# Side-chain requirements of a minibinder against a DUF192 domain-containing protein

The site on this DUF192 domain-containing protein poses a mixed chemical problem. Aromatic and aliphatic side chains, many on loops, lie among charged residues and exposed backbone groups. A binder must cover the nonpolar surface while replacing the hydrogen bonds that nearby polar groups would otherwise make with water.

Target sequence: MRNSSVLRGLFVAALVWASPAVPACAQELKTVELGIAGHRLVAEVAATQATRTTGLMNRFSLKPDHGMLFVFPEEQPMAFWMHNTYVPLSIAFIAADGHILNIEDMAPLTESTHPSRGQALYALEMKKGWFAERGISAGAQIEGIDKAPKARE

Starting minibinder, 66 residues: MSLMEGLYKYFKKKGKVKLFYEIMEINREEFLELFLEKYKKHEGGNMEEVYEEMMEYAEKKLKELQ

Computed backbone of the complex, before any changes:
């Protein structure tokens, strides 16, 4: 009759064992607040080659006044495209001193190239039209860009 | 999303950063169109071969312009 209490103890131990949650390794990018001509935005920061290559690929929407800041390890000529990118975007290429070199509109799922005008250290992707709707053009200064995480790798 | 970073790094690895700046200054549109064509054909394949072909193109094109 006392041998049945051992089975109850094992049952309790099995319940404790059965509940380990394996956390999903969902790593979100750090963000930075930026200002341009009195307008505020929040950008996810792509500071590694892997995240710069992924960009906003397979995203289907952006929050209002949200985008992505690409941070490169050194100034270089750049080219971007919209491979597997569904959100219509505008890109601003940004010199090391934080001014916009040029802005390009990019249609979803297109594979044409969008080059920087000269050497850029950053690129900022926003919803298509975001810059034009605010009167932002080449030469505009980005505020807060020096607070973005630096490029790694 | 960034397209050219691997190509730039290859030129830098080969000590050809000046060549890369020059071709992007003088022949940007044709250079990028050629790279995109080769990239699409070799996606998932040997990208070093594509990068080397782009360097050879850049050297030849700049000689033609000089």
């Amino acid at each position: 009759m006392r041998n049945s209490s051992v089975l109850r103890g094992l049952f309790v131990a099995a319940l404790v064992w059965a509940s380990p949650a394996v956390p999903a390794c969902a790593q979100e990018l750090k963000t930075v607040e930026l200002g341009i001509a009195g307008h505020r935005l929040v950008a996810e920061v792509a500071a590694t080659q892997a995240t710069r290559t992924t960009g906003l690929m397979n995203r289907f929407s952006l929050k209002p006044d949200h985008g992505m800041l690409f941070v490169f390890p050194e100034e270089q000529p750049m080219a971007f495209w919209m491979h597997n990118t569904y959100v219509p975007l505008s890109i601003a290429f940004i010199a090391a001193d934080g001014h916009i070199l040029n802005i390009e509109d990019m249609a979803p799922l297109t594979e044409s190239t969008h080059p920087s005008r000269g050497q850029a250290l950053y690129a900022l992707e926003m919803k298509k039209g975001w810059f034009a709707e605010r009167g932002i053009s080449a030469g505009a200064q980005i505020e807060g860009i020096d607070k973005a995480p630096k490029a790694r790798e | 999303m960034s397209l050219m970073e691997g190509l730039y790094k290859y030129f830098k690895k080969k000590g050809k950063v000046k060549l890369f700046y020059e071709i992007m200054e003088i022949n940007r549109e044709e250079f990028l169109e050629l790279f995109l064509e080769k990239y699409k054909k070799h996606e998932g394949g040997n990208m070093e071969e594509v990068y080397e072909e782009m360097m050879e193109y850049a050297e030849k094109k700049l000689k033609e312009l000089q």

All structures and changes in binding described here come from computation rather than measurement.

Residues cited up to position 40 belong to the binder, and those from 49 onward to the target. Initially, binder Met1, Ser2 and Leu3 form backbone hydrogen bonds with target Trp81, Arg52 and Ala79, respectively. Helix 1 makes salt bridges to Arg52 and Glu74, helix 2 covers Pro77, and helix 3 rests against Trp81. Each variant is compared with its parent, the best design up to that point.

(1) Following p.Tyr21Gln and p.Arg28Pro, the binder is predicted to bind about as strongly as before. In helix 2, Gln21 retains the tyrosine's contacts with target Pro77 and Gln119 and adds a hydrogen bond to the latter. In helix 3, Pro28 meets Pro115 as the arginine did. Elsewhere, Met1 loses its hydrogen bond to Glu125. The parent is retained.

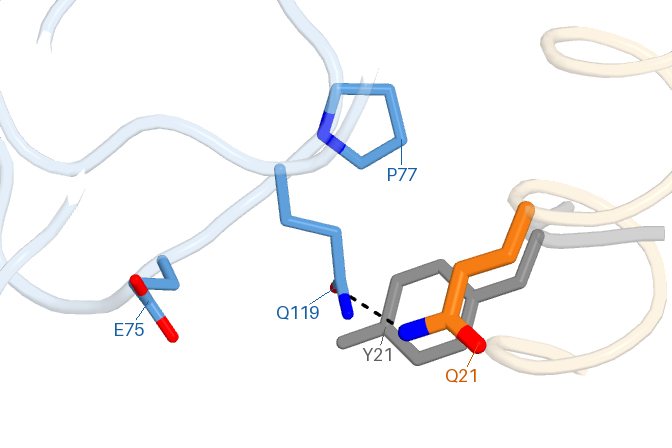
Binder p.Tyr21Gln, with the old side chain gray, the new one orange, and target Glu75, Pro77 and Gln119 blue. Throughout, dashed lines are the polar contacts of just the one model drawn; the text goes by what most predictions agree on, which may be fewer bonds.

(2) The variant combining p.Met4Leu and p.Arg28Pro is expected to be better able to bind. In helix 1, Leu4 keeps the methionine's contacts with target Met78 and Ala79 but leaves Pro77, while position 28 still touches Pro115. The branched leucine may fit more economically, although neither mutation is tested alone. Both are carried forward.

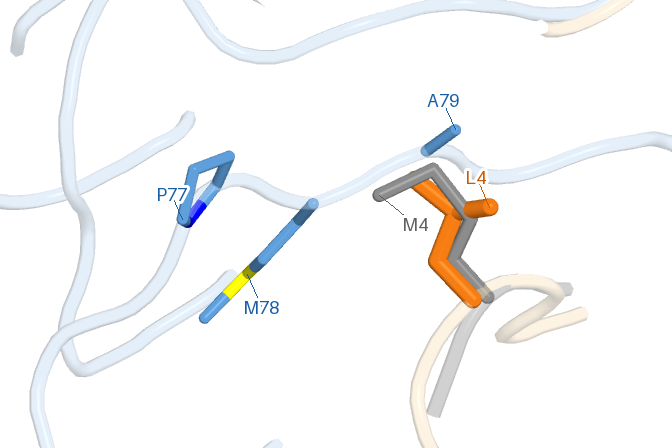
Binder p.Met4Leu beside target Pro77, Met78 and Ala79.

(3) For p.Ser2Val with p.Leu3Tyr, the computed effect on binding is destabilizing. The larger residues reach target Phe72 and Thr113, but the backbone hydrogen bonds to Arg52 and Ala79 disappear. Added bulk probably displaces the binder's N-terminal loop from its backbone partners.

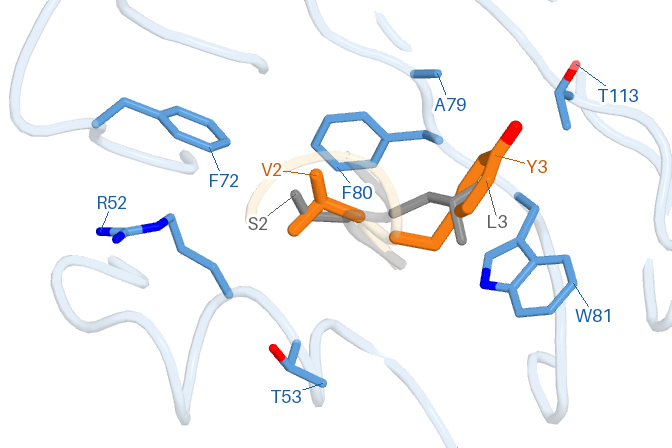
Binder p.Ser2Val and p.Leu3Tyr among target Arg52, Phe72, Ala79 and Trp81.

(4) After p.Glu37Lys, predicted binding is essentially unchanged. Neither side chain at this helix 3 position makes lasting contact with the target, which may explain why charge reversal matters so little. Glu37 stays.

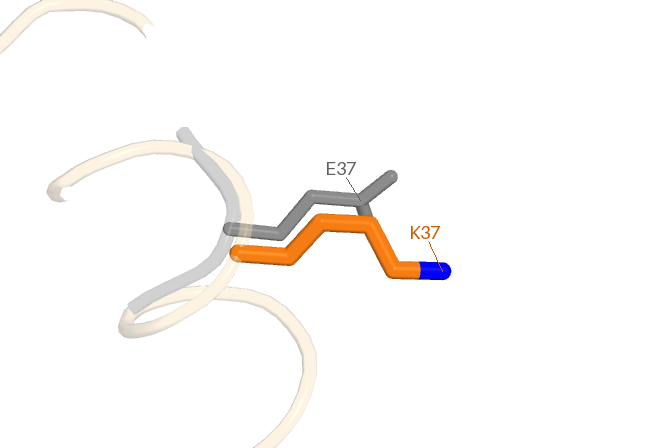
Binder p.Glu37Lys, with no target residue near enough to draw.

(5) The pair p.Ser2Tyr and p.Glu5Asn is expected to leave the binder less able to bind. Tyr2 preserves the backbone bond to target Arg52, adding contact with Phe72 and a hydrogen bond to Gln76. Asn5 bonds to Thr53 but gives up the glutamate's Phe72 contact and Arg52 salt bridge. Losing that charge pair may outweigh the gains, though the tyrosine could also contribute.

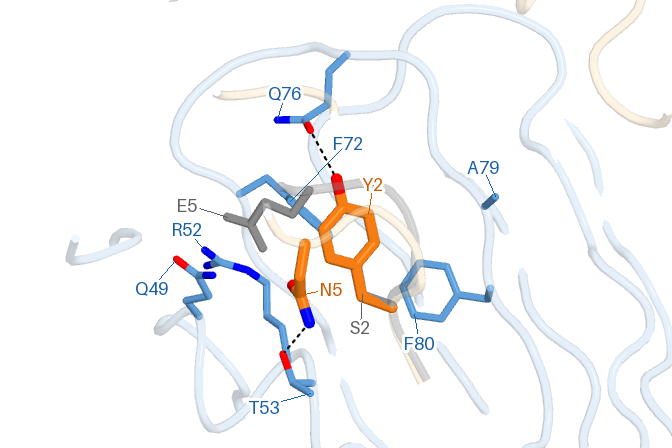
Binder p.Ser2Tyr and p.Glu5Asn near target Arg52, Thr53, Phe72 and Gln76.

(6) The mutation p.Met24Trp is modelled as neutral for binding. Where the helix 2 methionine touches only target Pro77, tryptophan also reaches Met78, Pro115 and Gly118 and hydrogen-bonds to the Ser116 backbone. Leu36 meanwhile loses contact with Glu111. The broader footprint brings no evident benefit, and Met24 is kept.

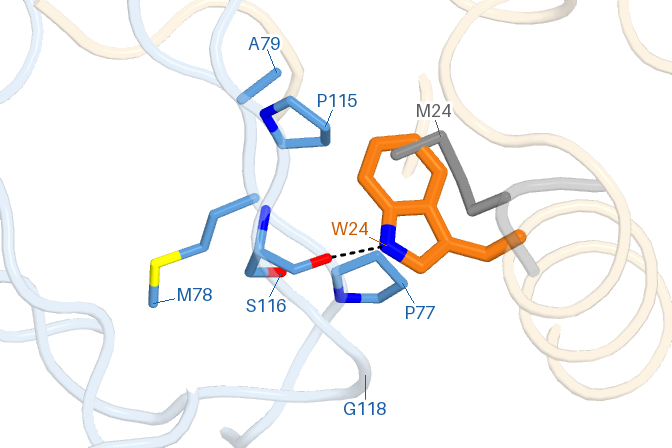
Binder p.Met24Trp with target Pro77, Met78, Pro115, Ser116 and Gly118.

(7) Following p.Tyr21Asn, the binder is predicted to bind more strongly. Asparagine remains against target Pro77 but gives up the packing and hydrogen bond that the parent's tyrosine makes with Gln119. A short side chain may be easier to accommodate here, although the contacts alone do not explain the gain. This variant becomes the parent.

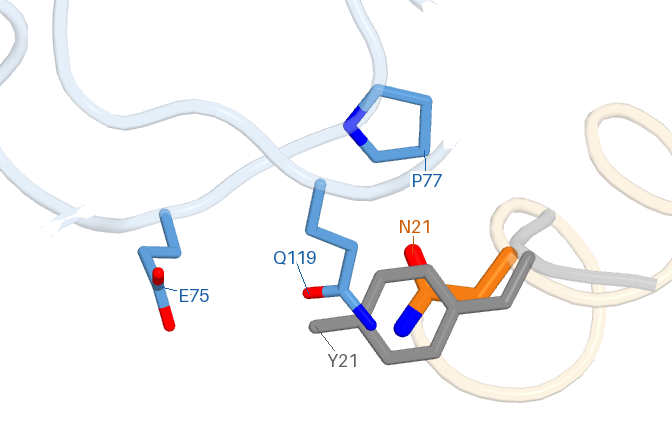
Binder p.Tyr21Asn beside target Glu75, Pro77 and Gln119.

(8) Together, p.Met1Leu and p.Leu32Phe are expected to leave the binder far less able to bind. Leu1 keeps the methionine's partners and adds target Thr54 and a backbone bond to Glu125. In helix 3, Phe32 holds Ala79 and Thr113 but loses Pro115. These modest changes hardly account for so large a penalty, and either side chain may have an unsuitable shape.

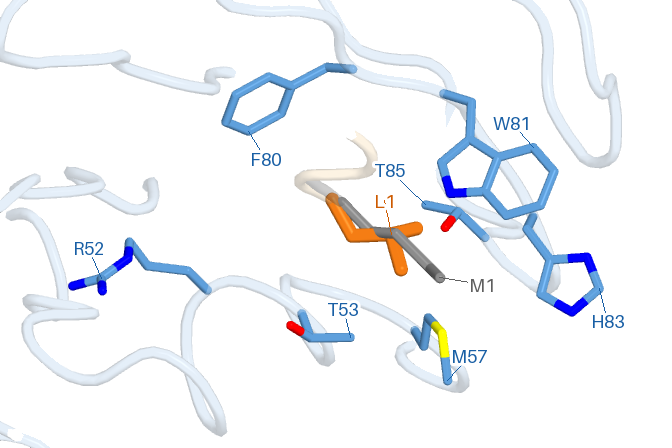
Binder p.Met1Leu among target Thr53, Met57, Trp81 and His83.

(9) For p.Leu4Glu with p.Tyr39Asn, the computed effect is strongly destabilizing. In the parent, Leu4 lies against target Met78 and Ala79, and Tyr39 in helix 3 against Trp81. The variant cannot be placed reliably on the target, so its contacts are unknown. Charged or small polar groups plausibly make poor covers for these nonpolar surfaces.

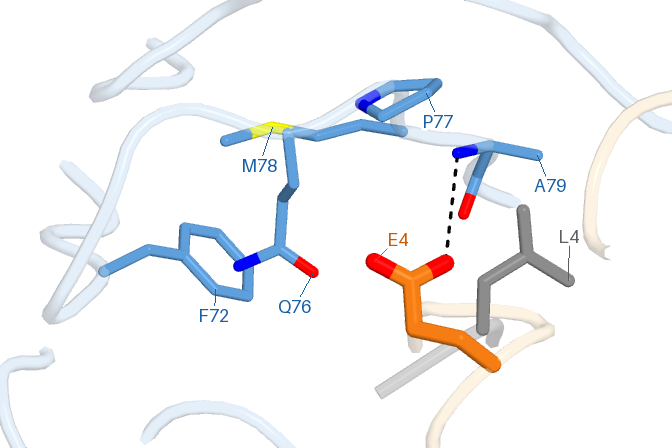
Binder p.Leu4Glu with target Pro77, Met78 and Ala79.

(10) After p.Asn21Met, predicted binding is weaker. Methionine keeps target Pro77 and restores contact with Gln119. Tyrosine, glutamine and methionine all reach that residue without apparent advantage, which suggests that position 21 is better served by a short polar group. Asn21 remains.

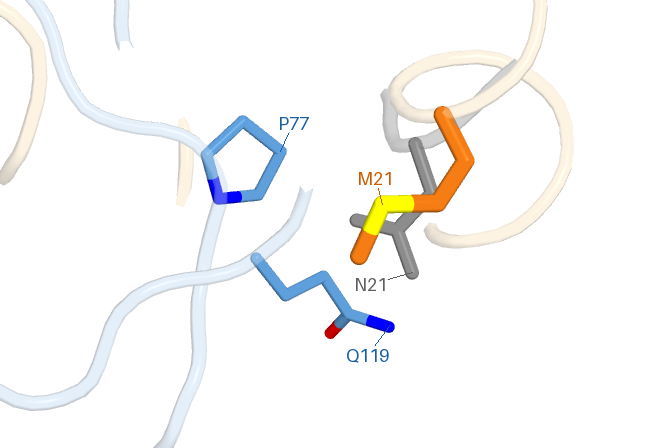
Binder p.Asn21Met beside target Pro77 and Gln119.

(11) Introduced into the Asn21 parent, p.Glu37Lys is expected to leave the binder about as able to bind. Neither glutamate nor lysine finds a stable partner on the target, and the mutation is set aside.

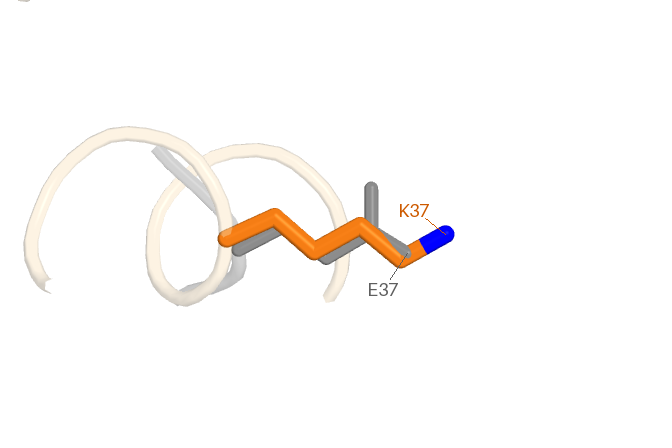
Binder p.Glu37Lys, with no target residue within drawing distance.

(12) The combination of p.Gly6Pro and p.Leu7Ala is modelled as stabilizing for binding. In helix 1, position 6 only grazes target Gln49 and position 7 has no persistent contact, before or after. Met1, however, gains contact with Thr54 and recovers its backbone bond to Glu125. Replacing flexible glycine with constrained proline may help position the N-terminus, though the alanine's share cannot be separated. Both mutations enter the parent.

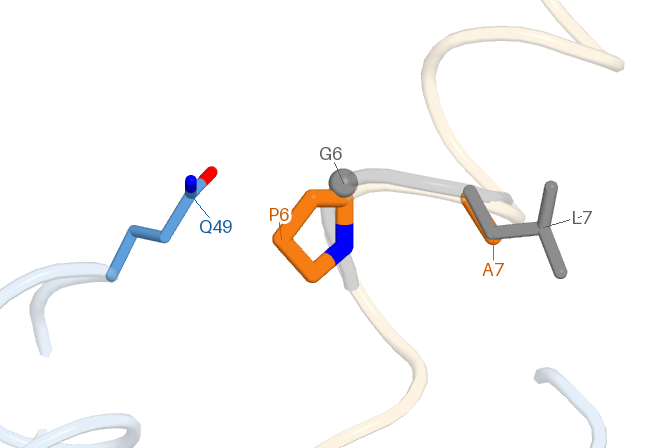
Binder p.Gly6Pro and p.Leu7Ala near target Gln49.

(13) Following p.Glu37Lys in this new parent, the binder is predicted to bind much as before. Position 37 still lies outside the interface with either charge, and glutamate is retained.

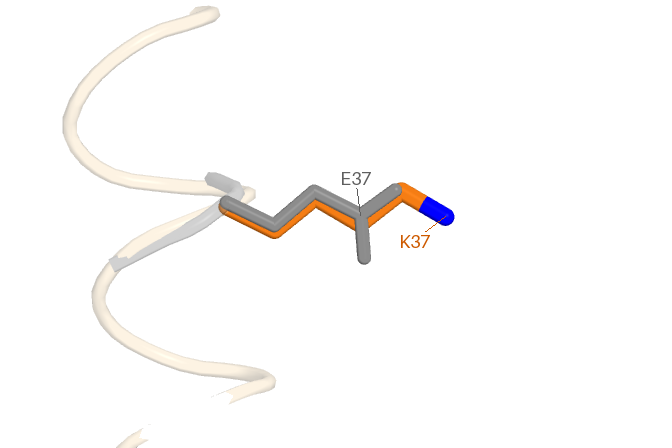
Binder p.Glu37Lys, too far from the target for any of its residues to appear.

(14) The variant carrying p.Ser2Tyr and p.Leu3Trp is expected to be much less able to bind. Tyr2 keeps the backbone bond to target Arg52 and gains Phe72, Gln76, Met78 and Ala79 as partners. Trp3 stays on Trp81 and reaches Thr113, but loses the backbone bond to Ala79. As in variant 3, enlarging both residues appears to compromise backbone pairing.

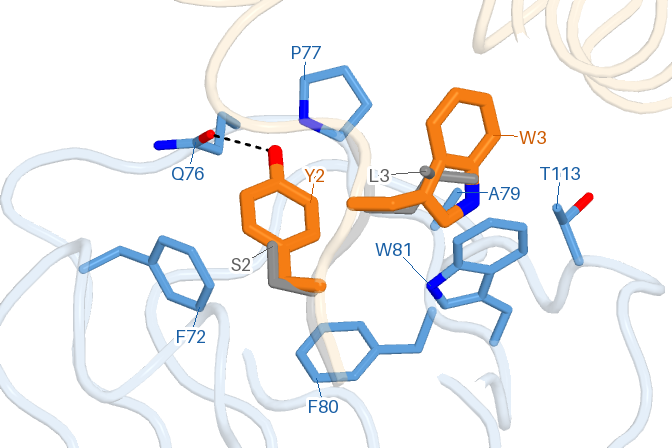
Binder p.Ser2Tyr and p.Leu3Trp among target Phe72, Gln76, Ala79, Trp81 and Thr113.

(15) For p.Leu36Trp, the computed effect is destabilizing. The helix 3 leucine touches only target Trp81, whereas tryptophan adds His83 and a hydrogen bond to Glu111. Met1, however, loses its packing against Thr54 and Trp81 and its bond to Glu125. The indole probably intrudes on the surface that the N-terminus uses.

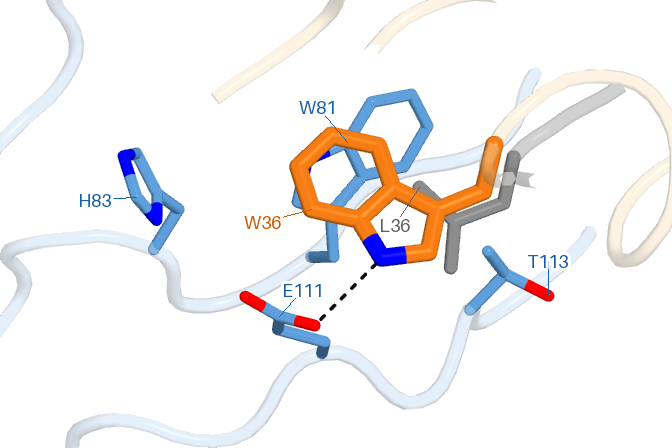
Binder p.Leu36Trp beside target Trp81, His83, Glu111 and Thr113.

(16) After p.Ser2Leu and p.Glu5Trp, predicted binding is far weaker. Leu2 loses the serine's backbone bond to target Arg52 and its packing, and merely brushes Thr53. Trp5 lies along Phe72, Pro73, Glu74 and Gln76 but cannot replace the salt bridge. Abandoning Arg52 at both positions is a likely cause, and the parent stands.

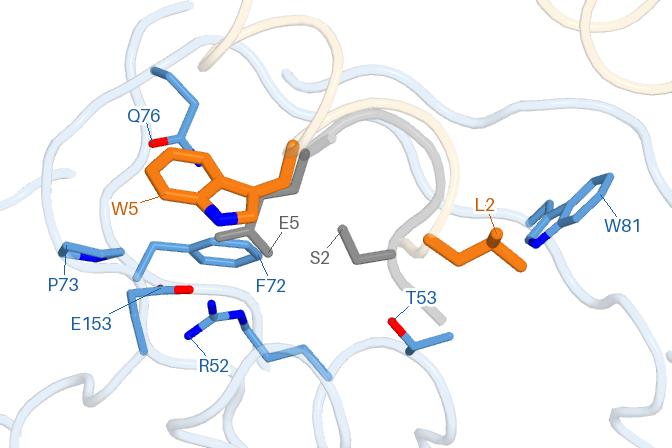
Binder p.Ser2Leu and p.Glu5Trp near target Arg52, Thr53, Phe72 and Glu74.

The best design is variant 12, which carries p.Met4Leu, p.Gly6Pro, p.Leu7Ala, p.Tyr21Asn and p.Arg28Pro. It is predicted to bind far better than the starting design, with a confidently modelled interface.

Final sequence: MSLLEPAYKYFKKKGKVKLFNEIMEINPEEFLELFLEKYKKHEGGNMEEVYEEMMEYAEKKLKELQ

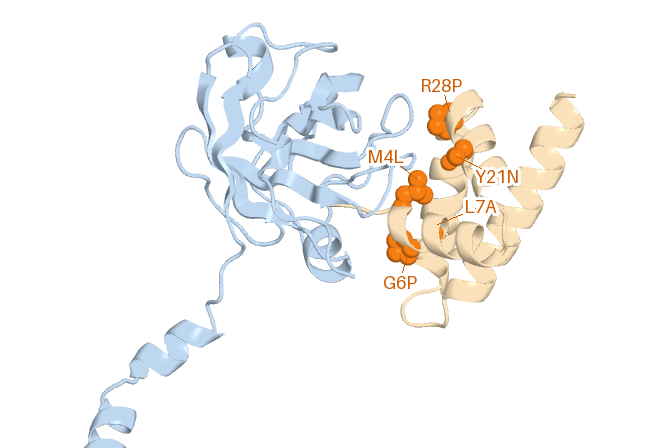
The final complex, with the target pale blue, the binder pale orange and side chains that differ from the start as orange spheres.

Against this target, the predictions favor an N-terminal Met1, Ser2 and Leu3 whose backbone pairs with target Trp81, Arg52 and Ala79, with position 2 kept small. In helix 1 they favor aliphatic Leu4 against Met78 and Ala79, acidic Glu5 facing Arg52, and Pro6 together with Ala7, while Tyr8 and Lys12 engage Glu74. Target Pro77 is covered by nonpolar Phe20 and Met24 and the short, polar Asn21. In helix 3, Leu32 meets Ala79, Leu36 and Tyr39 give Trp81 hydrophobic cover, and Lys40 pairs with Glu111. The changes to avoid, several seen only in combination, are bulk at positions 2, 3 and 36, loss of the acid at position 5, polar replacements at 4 and 39, and leucine at 1 with phenylalanine at 32. In these models, preserving backbone pairing and the Arg52 salt bridge appears to matter more than enlarging the contact surface.